Target: the polymerase beta nucleotidyltransferase domain-containing protein from *Janthinobacterium svalbardensis*, MLVNLHKISPLPDEAIEFLEDLSQRDSVETLIIFGSRACGDYEKYSDIDLAVIASSFVKEDWIMLRAKATYDVRVFFRISIVNFLSNPIRLQKRIYENGEIVYEKSKKAIG
Binder, starting design: DQDEEDEDDREYRRRQDRDDARYLMKLLRKKFGLKDIDDDEDLLEVIRRVLEENGFDSFLDLLDYLLRLPD

Computed backbone of the complex, before any changes:
Amino acid sequence: MLVNLHKISPLPDEAIEFLEDLSQRDSVETLIIFGSRACGDYEKYSDIDLAVIASSFVKEDWIMLRAKATYDVRVFFRISIVNFLSNPIRLQKRIYENGEIVYEKSKKAIG
Amino acid sequence: DQDEEDEDDREYRRRQDRDDARYLMKLLRKKFGLKDIDDDEDLLEVIRRVLEENGFDSFLDLLDYLLRLPD
Repeated sequence: MLVNLHKISPLPDEAIEFLEDLSQRDSVETLIIFGSRACGDYEKYSDIDLAVIASSFVKEDWIMLRAKATYDVRVFFRISIVNFLSNPIRLQKRIYENGEIVYEKSKKAIG
Repeated sequence: DQDEEDEDDREYRRRQDRDDARYLMKLLRKKFGLKDIDDDEDLLEVIRRVLEENGFDSFLDLLDYLLRLPD
């Protein structure tokens, strides 16, 4: 179930469907919307920056996901998929600090 | 230079996008023997031709055929 959607710029229905479909995969752990839509710098056609935490994905899974975002979810903007765990720690921290978690599969009370 | 950190993550994503497109183009041409399609052809057009010529209903069906079916 997607959460925190009220905290970010409104998403088109096609993007919400993409997120819901992605969240149904057992291998997907966390979805984070970051960038301009997470910061409240709203533009109707701004790109959607989506960080995905999926530690069991191999190279081909990432390519398939990014291609699906580009070719099956065709809106006037782009869904930009980021492999969270493959990025430098500095970027990972910025994504958490400036983004909004919109899905977590296993809820861990980090406390 | 505070913009240096933003430019680093933008450059990382741009490089990833270019690498993905090259990988997908090579994979499609190899798996389907696309000798009549030039290396500089647009990836979207190559995808359309593969879907049409091979009877896939969608790009996702094509990807399942090519990439993710370890089963």
Every structure here is a computed model, and every verdict on binding comes from a predicted score for the interface, not from a measurement.

## Y12A/Q16D

Two swaps fall in the starting binder's helix 1: Y12A trims a large aromatic ring to a methyl group, and Q16D replaces a neutral polar side chain with an acid. The model can't place the starting design reliably on the target, so neither old residue has a contact to lose. Does the mutant score above or below its parent?

It scores below, and the starting design remains the best design so far. The mutant has no trustworthy placement either, so the contacts can't explain the drop or say which swap matters more.

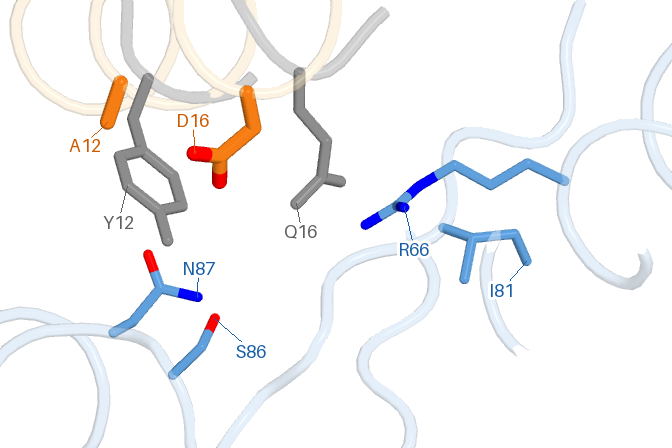
Close-up of Q16D and Y12A, with the old side chains in gray, the new ones in orange, and the target's R66, I81, S86 and N87 in blue. Each close-up shows one of several predicted models, with close polar atoms joined by dashes; the text goes by what most predictions agree on, which may be fewer bonds.

## L60T/L66I

Now helix 3 of the starting design changes. L60T exchanges a greasy side chain for a small polar one, while L66I only reshapes a hydrophobic one. Neither leucine has a dependable contact, again because the parent has no reliable pose. What do these swaps do to predicted binding?

Predicted binding is improved, and this mutant becomes the best design so far. T60 now lightly touches the target's K68 and D72, while I66 has no lasting contact with the target. Threonine's polar group probably suits that charged pair better than leucine would, though the swaps were made together and the credit can't be divided.

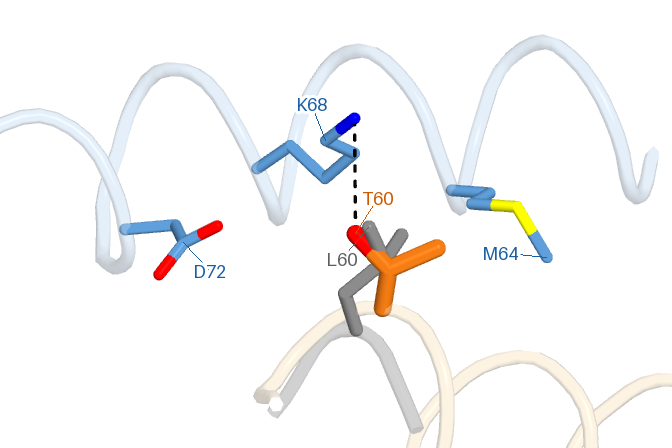
Close-up of L60T, with the target's M64, K68 and D72.

## Q2Y/D20Q

Both swaps are in helix 1. Before them, Q2 makes a hydrogen bond from its backbone to the target's R94, and D20 packs against I63 and forms a salt bridge with R66. Q2Y brings in an aromatic ring; D20Q keeps a polar side chain but removes its negative charge. Would you expect the mutant to hold on?

The mutant is predicted to diminish binding, so its parent stays the best design so far. Neither new residue has a reliable placement against the target. A likely contributor is the lost charge at position 20, since neutral glutamine can't form a salt bridge with R66, but Q2Y may share the blame.

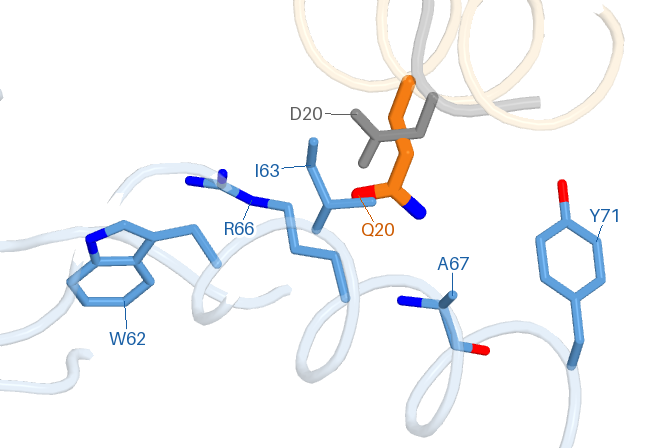
Close-up of D20Q, with the target's W62, I63, R66, A67 and Y71.

## D9L/Y12I/L63I

In helix 1, D9 only grazes the target's L91 and R94, and Y12 has no lasting contact. In helix 3, L63 packs against M64 and A67. The three swaps make position 9 hydrophobic, replace the ring at 12 with an aliphatic chain, and change the shape of the side chain at 63. Is that a good trade?

The mutant scores above its parent and is carried forward. L9 now packs against F34, I12 lightly meets N87 and L91, and I63 keeps A67 but gives up M64. The whole pose also shifts. D8 gains a salt bridge with R90, Y23 packs against K59, and the side chain of Q16 trades its hydrogen bond to R66 for one to the backbone of I81. L43 lets go of Y71, and F59 of D72. Leucine is plausibly a better partner than aspartate for aromatic F34, but with three swaps and a moved pose, no single change earns the credit.

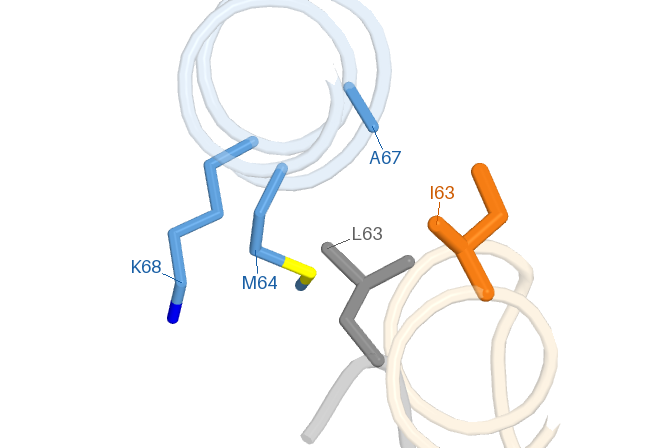
Close-up of L63I, with the target's M64, A67 and K68.

## R13I

A single swap this time, in helix 1. R13 forms a salt bridge with the target's D49 and also packs against V82. Isoleucine can't replace the salt bridge, but it is hydrophobic. Which matters more here, the charge or the greasy surface?

Predicted binding is improved, and R13I joins the best design so far. I13 packs against S80 and V82, and nearby L9 adds a contact with I95, while E5 loses its salt bridge with R94. Because the swap was made alone, the gain belongs to it: beside V82, a hydrophobic side chain seems to be worth more than the salt bridge it replaces.

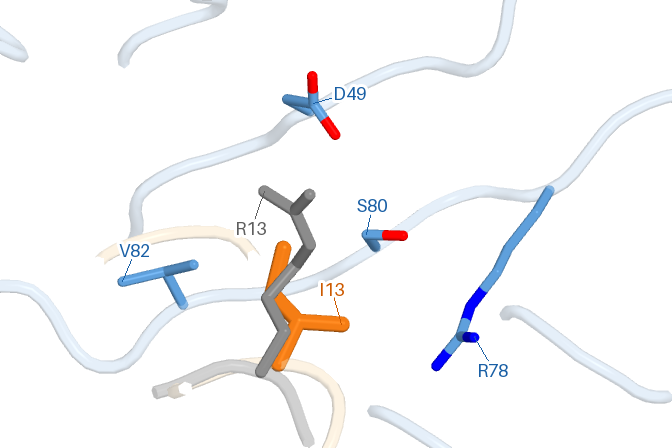
Close-up of R13I, with the target's D49, R78, S80 and V82.

## L24F

L24, further along helix 1, packs against the target's I63. Phenylalanine is also hydrophobic, but larger and aromatic. Does the extra size help?

This mutant scores below the best design so far, which keeps L24. F24 itself reaches more of the target, touching I63, A67 and Y71. I47 also gains contact with Y71, and F59 with A67. Elsewhere, D20 trades its packing against I63 for packing against R66, and Y23 loses both K59 and its hydrogen bond to E60. The bulkier ring may disturb its neighbors, so that more contact at one position costs better contacts at another.

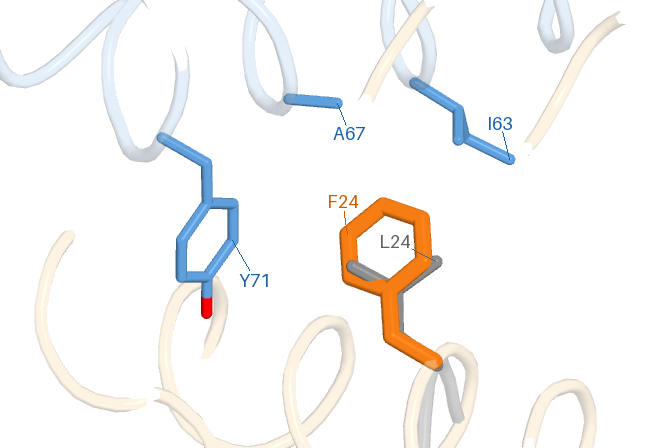
Close-up of L24F, with the old binder laid onto the new pose and the target's I63, A67 and Y71.

## L9V

L9 now packs against the target's F34, L91 and I95. Valine keeps the hydrophobic character but is smaller. How much does the missing bulk cost?

Predicted binding is unchanged, near enough, and the best design so far keeps its leucine. V9 holds F34 and L91 but no longer reaches I95. Around it, E5 regains a salt bridge with R94, while Q2 stops packing against R94 and D8 against L91. Valine is still greasy enough for this patch, and the small gains and losses may roughly cancel.

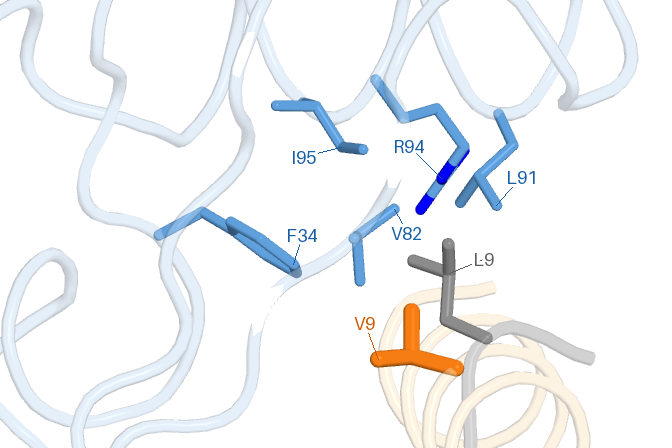
Close-up of L9V, with the target's F34, V82, L91, R94 and I95.

## Q16F

Q16 sits mid-helix, packing against the target's R66 while its side chain hydrogen-bonds to the backbone of I81. Phenylalanine offers a large ring and no hydrogen-bonding group. Can the ring make up for that?

Far from it: the mutant scores far below the best design so far, which stays as it was. The model no longer places F16 reliably on the target. As this is the only swap, the loss is its own, and the likely reason is polarity, since a nonpolar ring can replace neither the hydrogen bond nor a polar partner for charged R66.

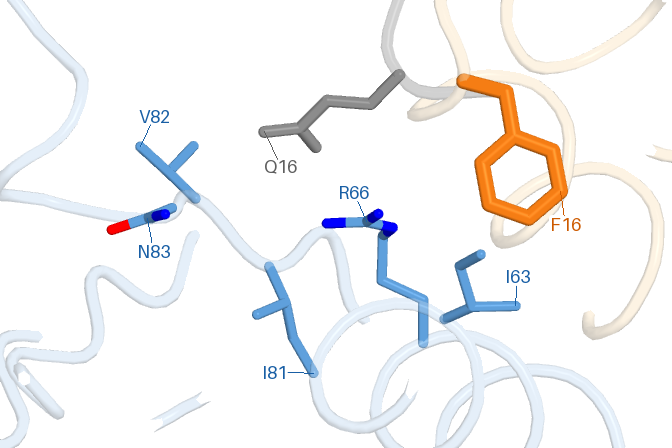
Close-up of Q16F, with the mutant laid onto the earlier design's pose and the target's I63, R66, I81, V82 and N83.

## D6S/I63V

D6, near the start of helix 1, forms a salt bridge with the target's R94. I63, in helix 3, packs against A67 and Y71. D6S removes a charge, and I63V removes a little hydrophobic bulk. Are these swaps mild enough to pass?

The mutant is predicted to diminish binding by a large margin, and the parent remains the best design so far. S6 has no lasting contact with the target, and V63 now packs against M64 instead of A67 and Y71. E5 picks up a salt bridge with R94, which evidently isn't enough. Losing a negative charge near an arginine is a reasonable suspect, but the two swaps can't be separated.

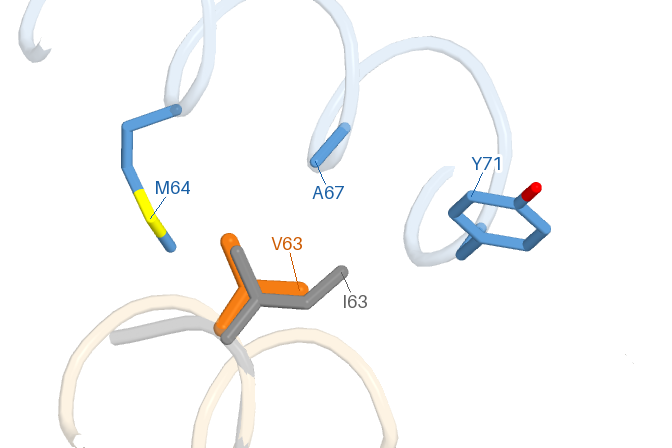
Close-up of I63V, with the target's M64, A67 and Y71.

## Q2E/Q16D/D17R/L51M

In helix 1, Q2 packs against the target's R94, Q16 packs against R66 and hydrogen-bonds to the backbone of I81, and D17 forms a salt bridge with R78. L51, in helix 2, has no lasting target contact. Two swaps add negative charge, one reverses a negative charge to positive, and the last is a hydrophobic exchange away from the target. Where does the balance fall?

Predicted binding is improved, and this mutant becomes the best design so far. E2 still packs against R94. D16 still packs against R66 and adds a salt bridge with it, at the cost of the bond to I81. R17 now sits near R78 with the same charge, which looks unfavorable, and M51 touches nothing. Acids facing arginines probably help, although the contacts can't show how much each swap adds.

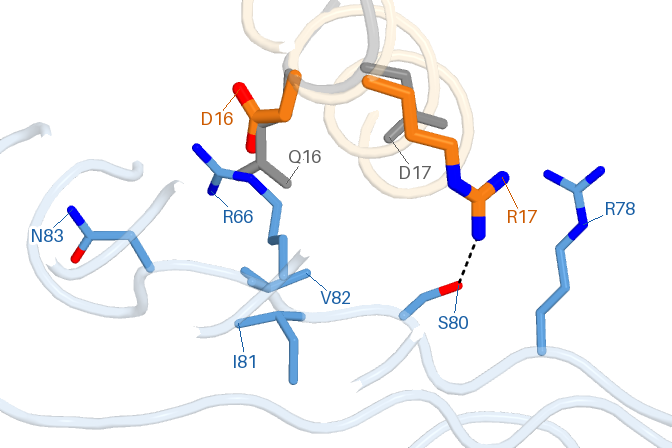
Close-up of Q16D and D17R, with the target's R66, R78, S80, I81, V82 and N83.

## E2Q/I13A/I63T

This mutant takes E2, which packs against the target's R94, back to glutamine. It also shortens I13, which packs against S80 and V82, to alanine, and makes I63, which packs against A67 and Y71, a polar threonine. What becomes of the interface?

It scores below the best design so far, which is kept. Q2 still packs against R94, but A13 only brushes S80, and T63 contacts M64 instead of its former partners. L43 and I47 gain Y71, and F59 gains A67, while Y23 loses K59 and T60 loses M64 and K68. Alanine is probably too small to cover V82 as isoleucine did, though the other two swaps may contribute.

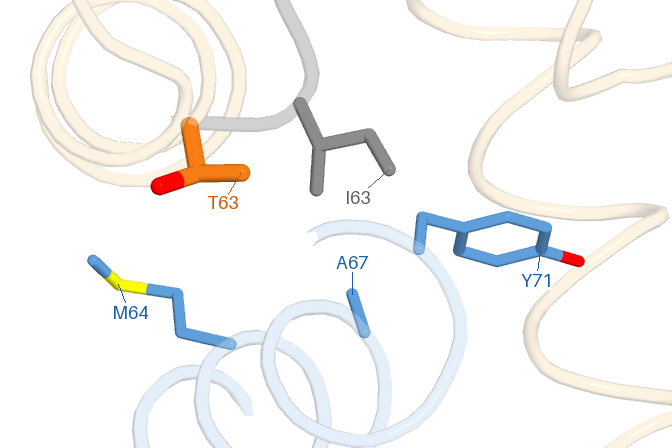
Close-up of I63T, with the target's M64, A67 and Y71.

## D8A/L9K/R17L/L67I

D8 holds the target's R90 in a salt bridge and packs against L91. L9 packs against L91 and I95, R17 sits near like-charged R78, and L67, in helix 3, packs against E60, I63 and M64. The swaps remove an acid, put a positive charge in a greasy spot, take away the awkward arginine, and reshape L67. Does relieving R17 outweigh the rest?

Predicted binding is much reduced, and the best design so far doesn't change. A8 has no lasting contact. K9 packs against F34 and finds a salt bridge with D49, L17 packs against R66, and I67 keeps only E60. Losing the acid that pairs with R90 is one likely cost, but four swaps at once leave the shares unknown.

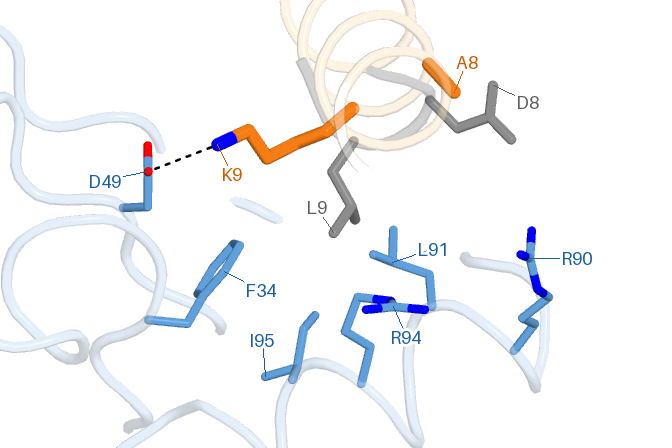
Close-up of L9K and D8A, with the target's F34, D49, R90, L91, R94 and I95.

## E5M/D20E/Y23R/T60A

Four well-connected residues change together. E5 packs against the target's L91 and R94. D20 packs against I63 and R66 and has a salt bridge with R66. Y23 packs against K59 and I63 and hydrogen-bonds to E60. T60 packs against M64, A67, K68 and D72 and hydrogen-bonds to D72. Can methionine, glutamate, arginine and alanine stand in for them?

The mutant scores far below the best design so far, which is retained, and none of the four new residues has a reliable placement. Y23R puts a positive charge where the old ring packed against positive K59, a plausible source of trouble, but the swaps can't be told apart.

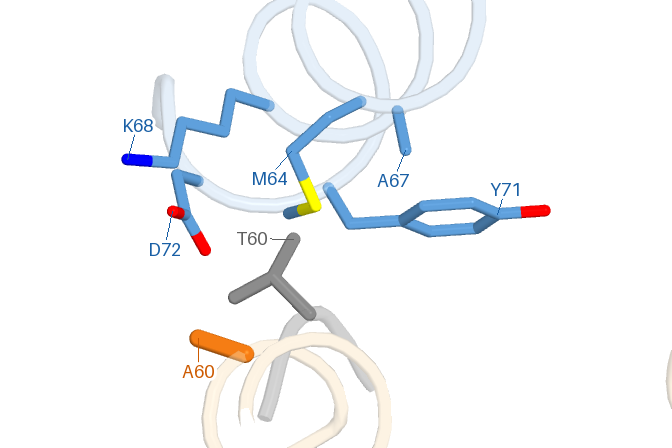
Close-up of T60A, with the mutant laid onto the earlier design's pose and the target's M64, A67, K68, Y71 and D72.

## S58D

S58 lies in the loop before helix 3 and has no lasting contact with the target. Can adding a negative charge there make any difference?

It can: predicted binding is reduced, and the best design so far keeps its serine. D58 comes near the target's D72, which carries the same charge. T60 stops packing against M64 and D72, and I63 exchanges A67 for M64. Repulsion between the two acids is the likely reason, and this swap was made alone.

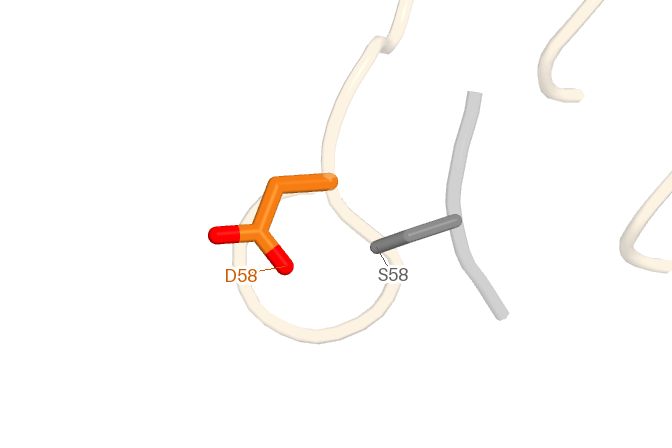
Close-up of S58D, with no target residue close enough to be drawn.

## D38V/D42E/E52V/L62A

None of these residues has a lasting target contact. D38 is in a loop, D42 and E52 are in helix 2, and L62 is in helix 3. Two acids become valine, one acid becomes another, and a leucine shrinks to alanine. Should swaps away from the interface matter?

The mutant is predicted to boost binding, and it becomes the best design so far. All four new residues still leave the target alone. T60 gains Y71 and loses M64, I63 gains M64 and loses A67, and L24 loses I63. These mixed changes don't explain the improvement, and no single swap can claim it.

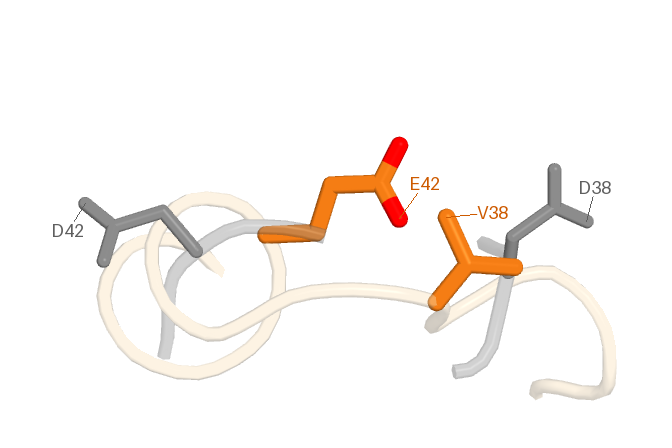
Close-up of D38V and D42E, with no target residue close enough to be drawn.

## D6E/D8E/Y23N

D6 pairs with the target's R94, and D8 pairs with R90 and packs against L91. Y23 packs against K59 and I63 and hydrogen-bonds to E60. Two swaps lengthen an acid without changing its charge; the third replaces an aromatic ring with a small polar side chain. How well is the interface preserved?

Predicted binding is far lower, so the parent is still the best design so far. E6 and E8 keep every contact of the aspartates they replace, but N23 retains only I63. Backbone hydrogen bonds appear from E2 to R94 and from F59 to D72, and L24 regains I63, while T60 loses Y71. The missing ring at position 23 is the most visible loss, although the longer acids aren't cleared.

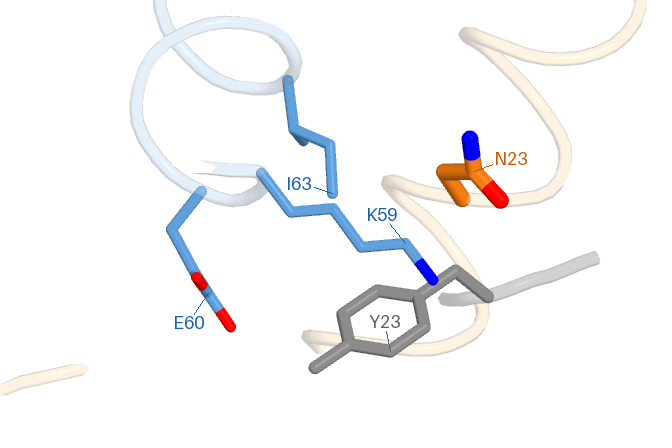
Close-up of Y23N, with the target's K59, E60 and I63.

## E2T/L9W/I12N/I13N

E2 packs against the target's R94 and forms a salt bridge with it. L9 packs against L91 and I95, I12 lightly touches N87 and L91, and I13 packs against S80 and V82. The swaps drop a charge, enlarge one hydrophobic side chain, and turn two isoleucines into polar asparagines. Which way does the score move?

It falls far below that of the best design so far, which is unchanged. T2 only grazes R94, W9 packs against F34 and D49, N12 gains a hydrogen bond to N87, and N13 has slight contact with S80 and I81. E5 gains a salt bridge with R94, but R17 loses its hydrogen bond to S80, and D20 its packing against R66. Polar asparagine is probably a poor replacement for isoleucine beside V82, though it is one change among four.

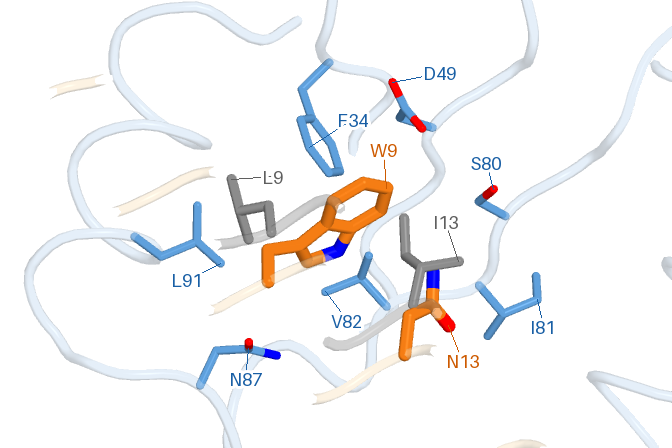
Close-up of L9W and I13N, with the target's F34, D49, S80, I81, V82, N87 and L91.

## D20G/F59W

D20 packs against the target's I63 and R66 and has a salt bridge with R66; F59, in helix 3, packs against Y71. Glycine has no side chain, while tryptophan is a larger aromatic. Can the interface absorb both?

The mutant is predicted to diminish binding strongly, and the best design so far stands. Neither new residue is placed reliably. Glycine can't supply the charge that paired with R66, which probably hurts; whether F59W adds to the damage remains open.

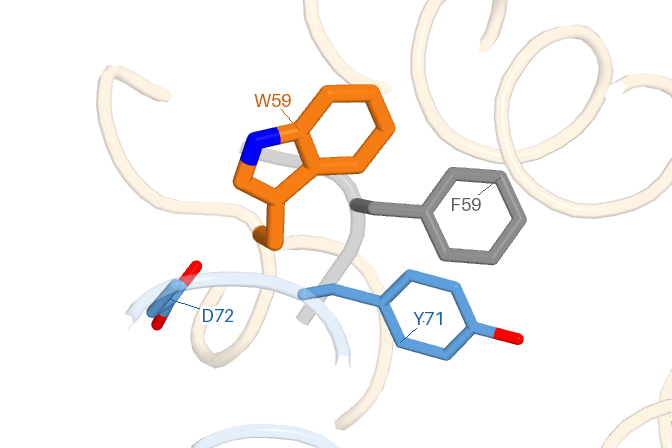
Close-up of F59W, with the target's Y71 and D72.

## The design that comes out best

The best design overall is the D38V/D42E/E52V/L62A mutant, which also carries every swap adopted before it. It scores far above the starting design, and its modelled interface is confident.

Final design: DEDEEDEDLREIIRRDRRDDARYLMKLLRKKFGLKDIVDDEELLEVIRRVMVENGFDSFTDAIDYILRLPD

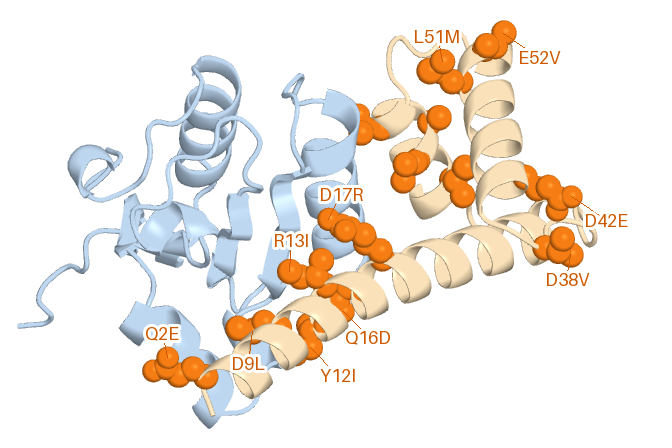
The whole final complex, with the target in pale blue, the binder in pale orange, and the side chains that differ from the start as orange spheres.

## What this target wants from a binder

The predictions favor a helix 1 that sets acids against the target's arginines. E2, E5 and D6 gather around R94, D8 pairs with R90, and D16 and D20 meet R66. Mutants that neutralize positions 2, 5, 6, 8 or 20 all score lower, but always with other swaps alongside. Charge isn't the whole story, because the mutants with D6E, D8E or D20E also do badly. At 16, polar or acidic side chains serve, and phenylalanine alone is very costly.

Between the acids, positions 9 and 13 should be hydrophobic. Leucine and valine score about equally at 9, and isoleucine alone beats arginine at 13, near V82. Small or polar replacements at 13 appear only in weaker mutants.

At 23, tyrosine suits the patch of K59, E60 and I63, while leucine at 24 is preferred to the bulkier phenylalanine. On helix 3, the best design pairs T60 with D72 and keeps I63 and L67 against the target's nonpolar side chains; mutants altering these do worse, though never through one swap alone. Avoid an acid at 58, near D72. Finally, don't ignore positions away from the interface: changing four of them together improves the prediction, for reasons the contacts don't reveal.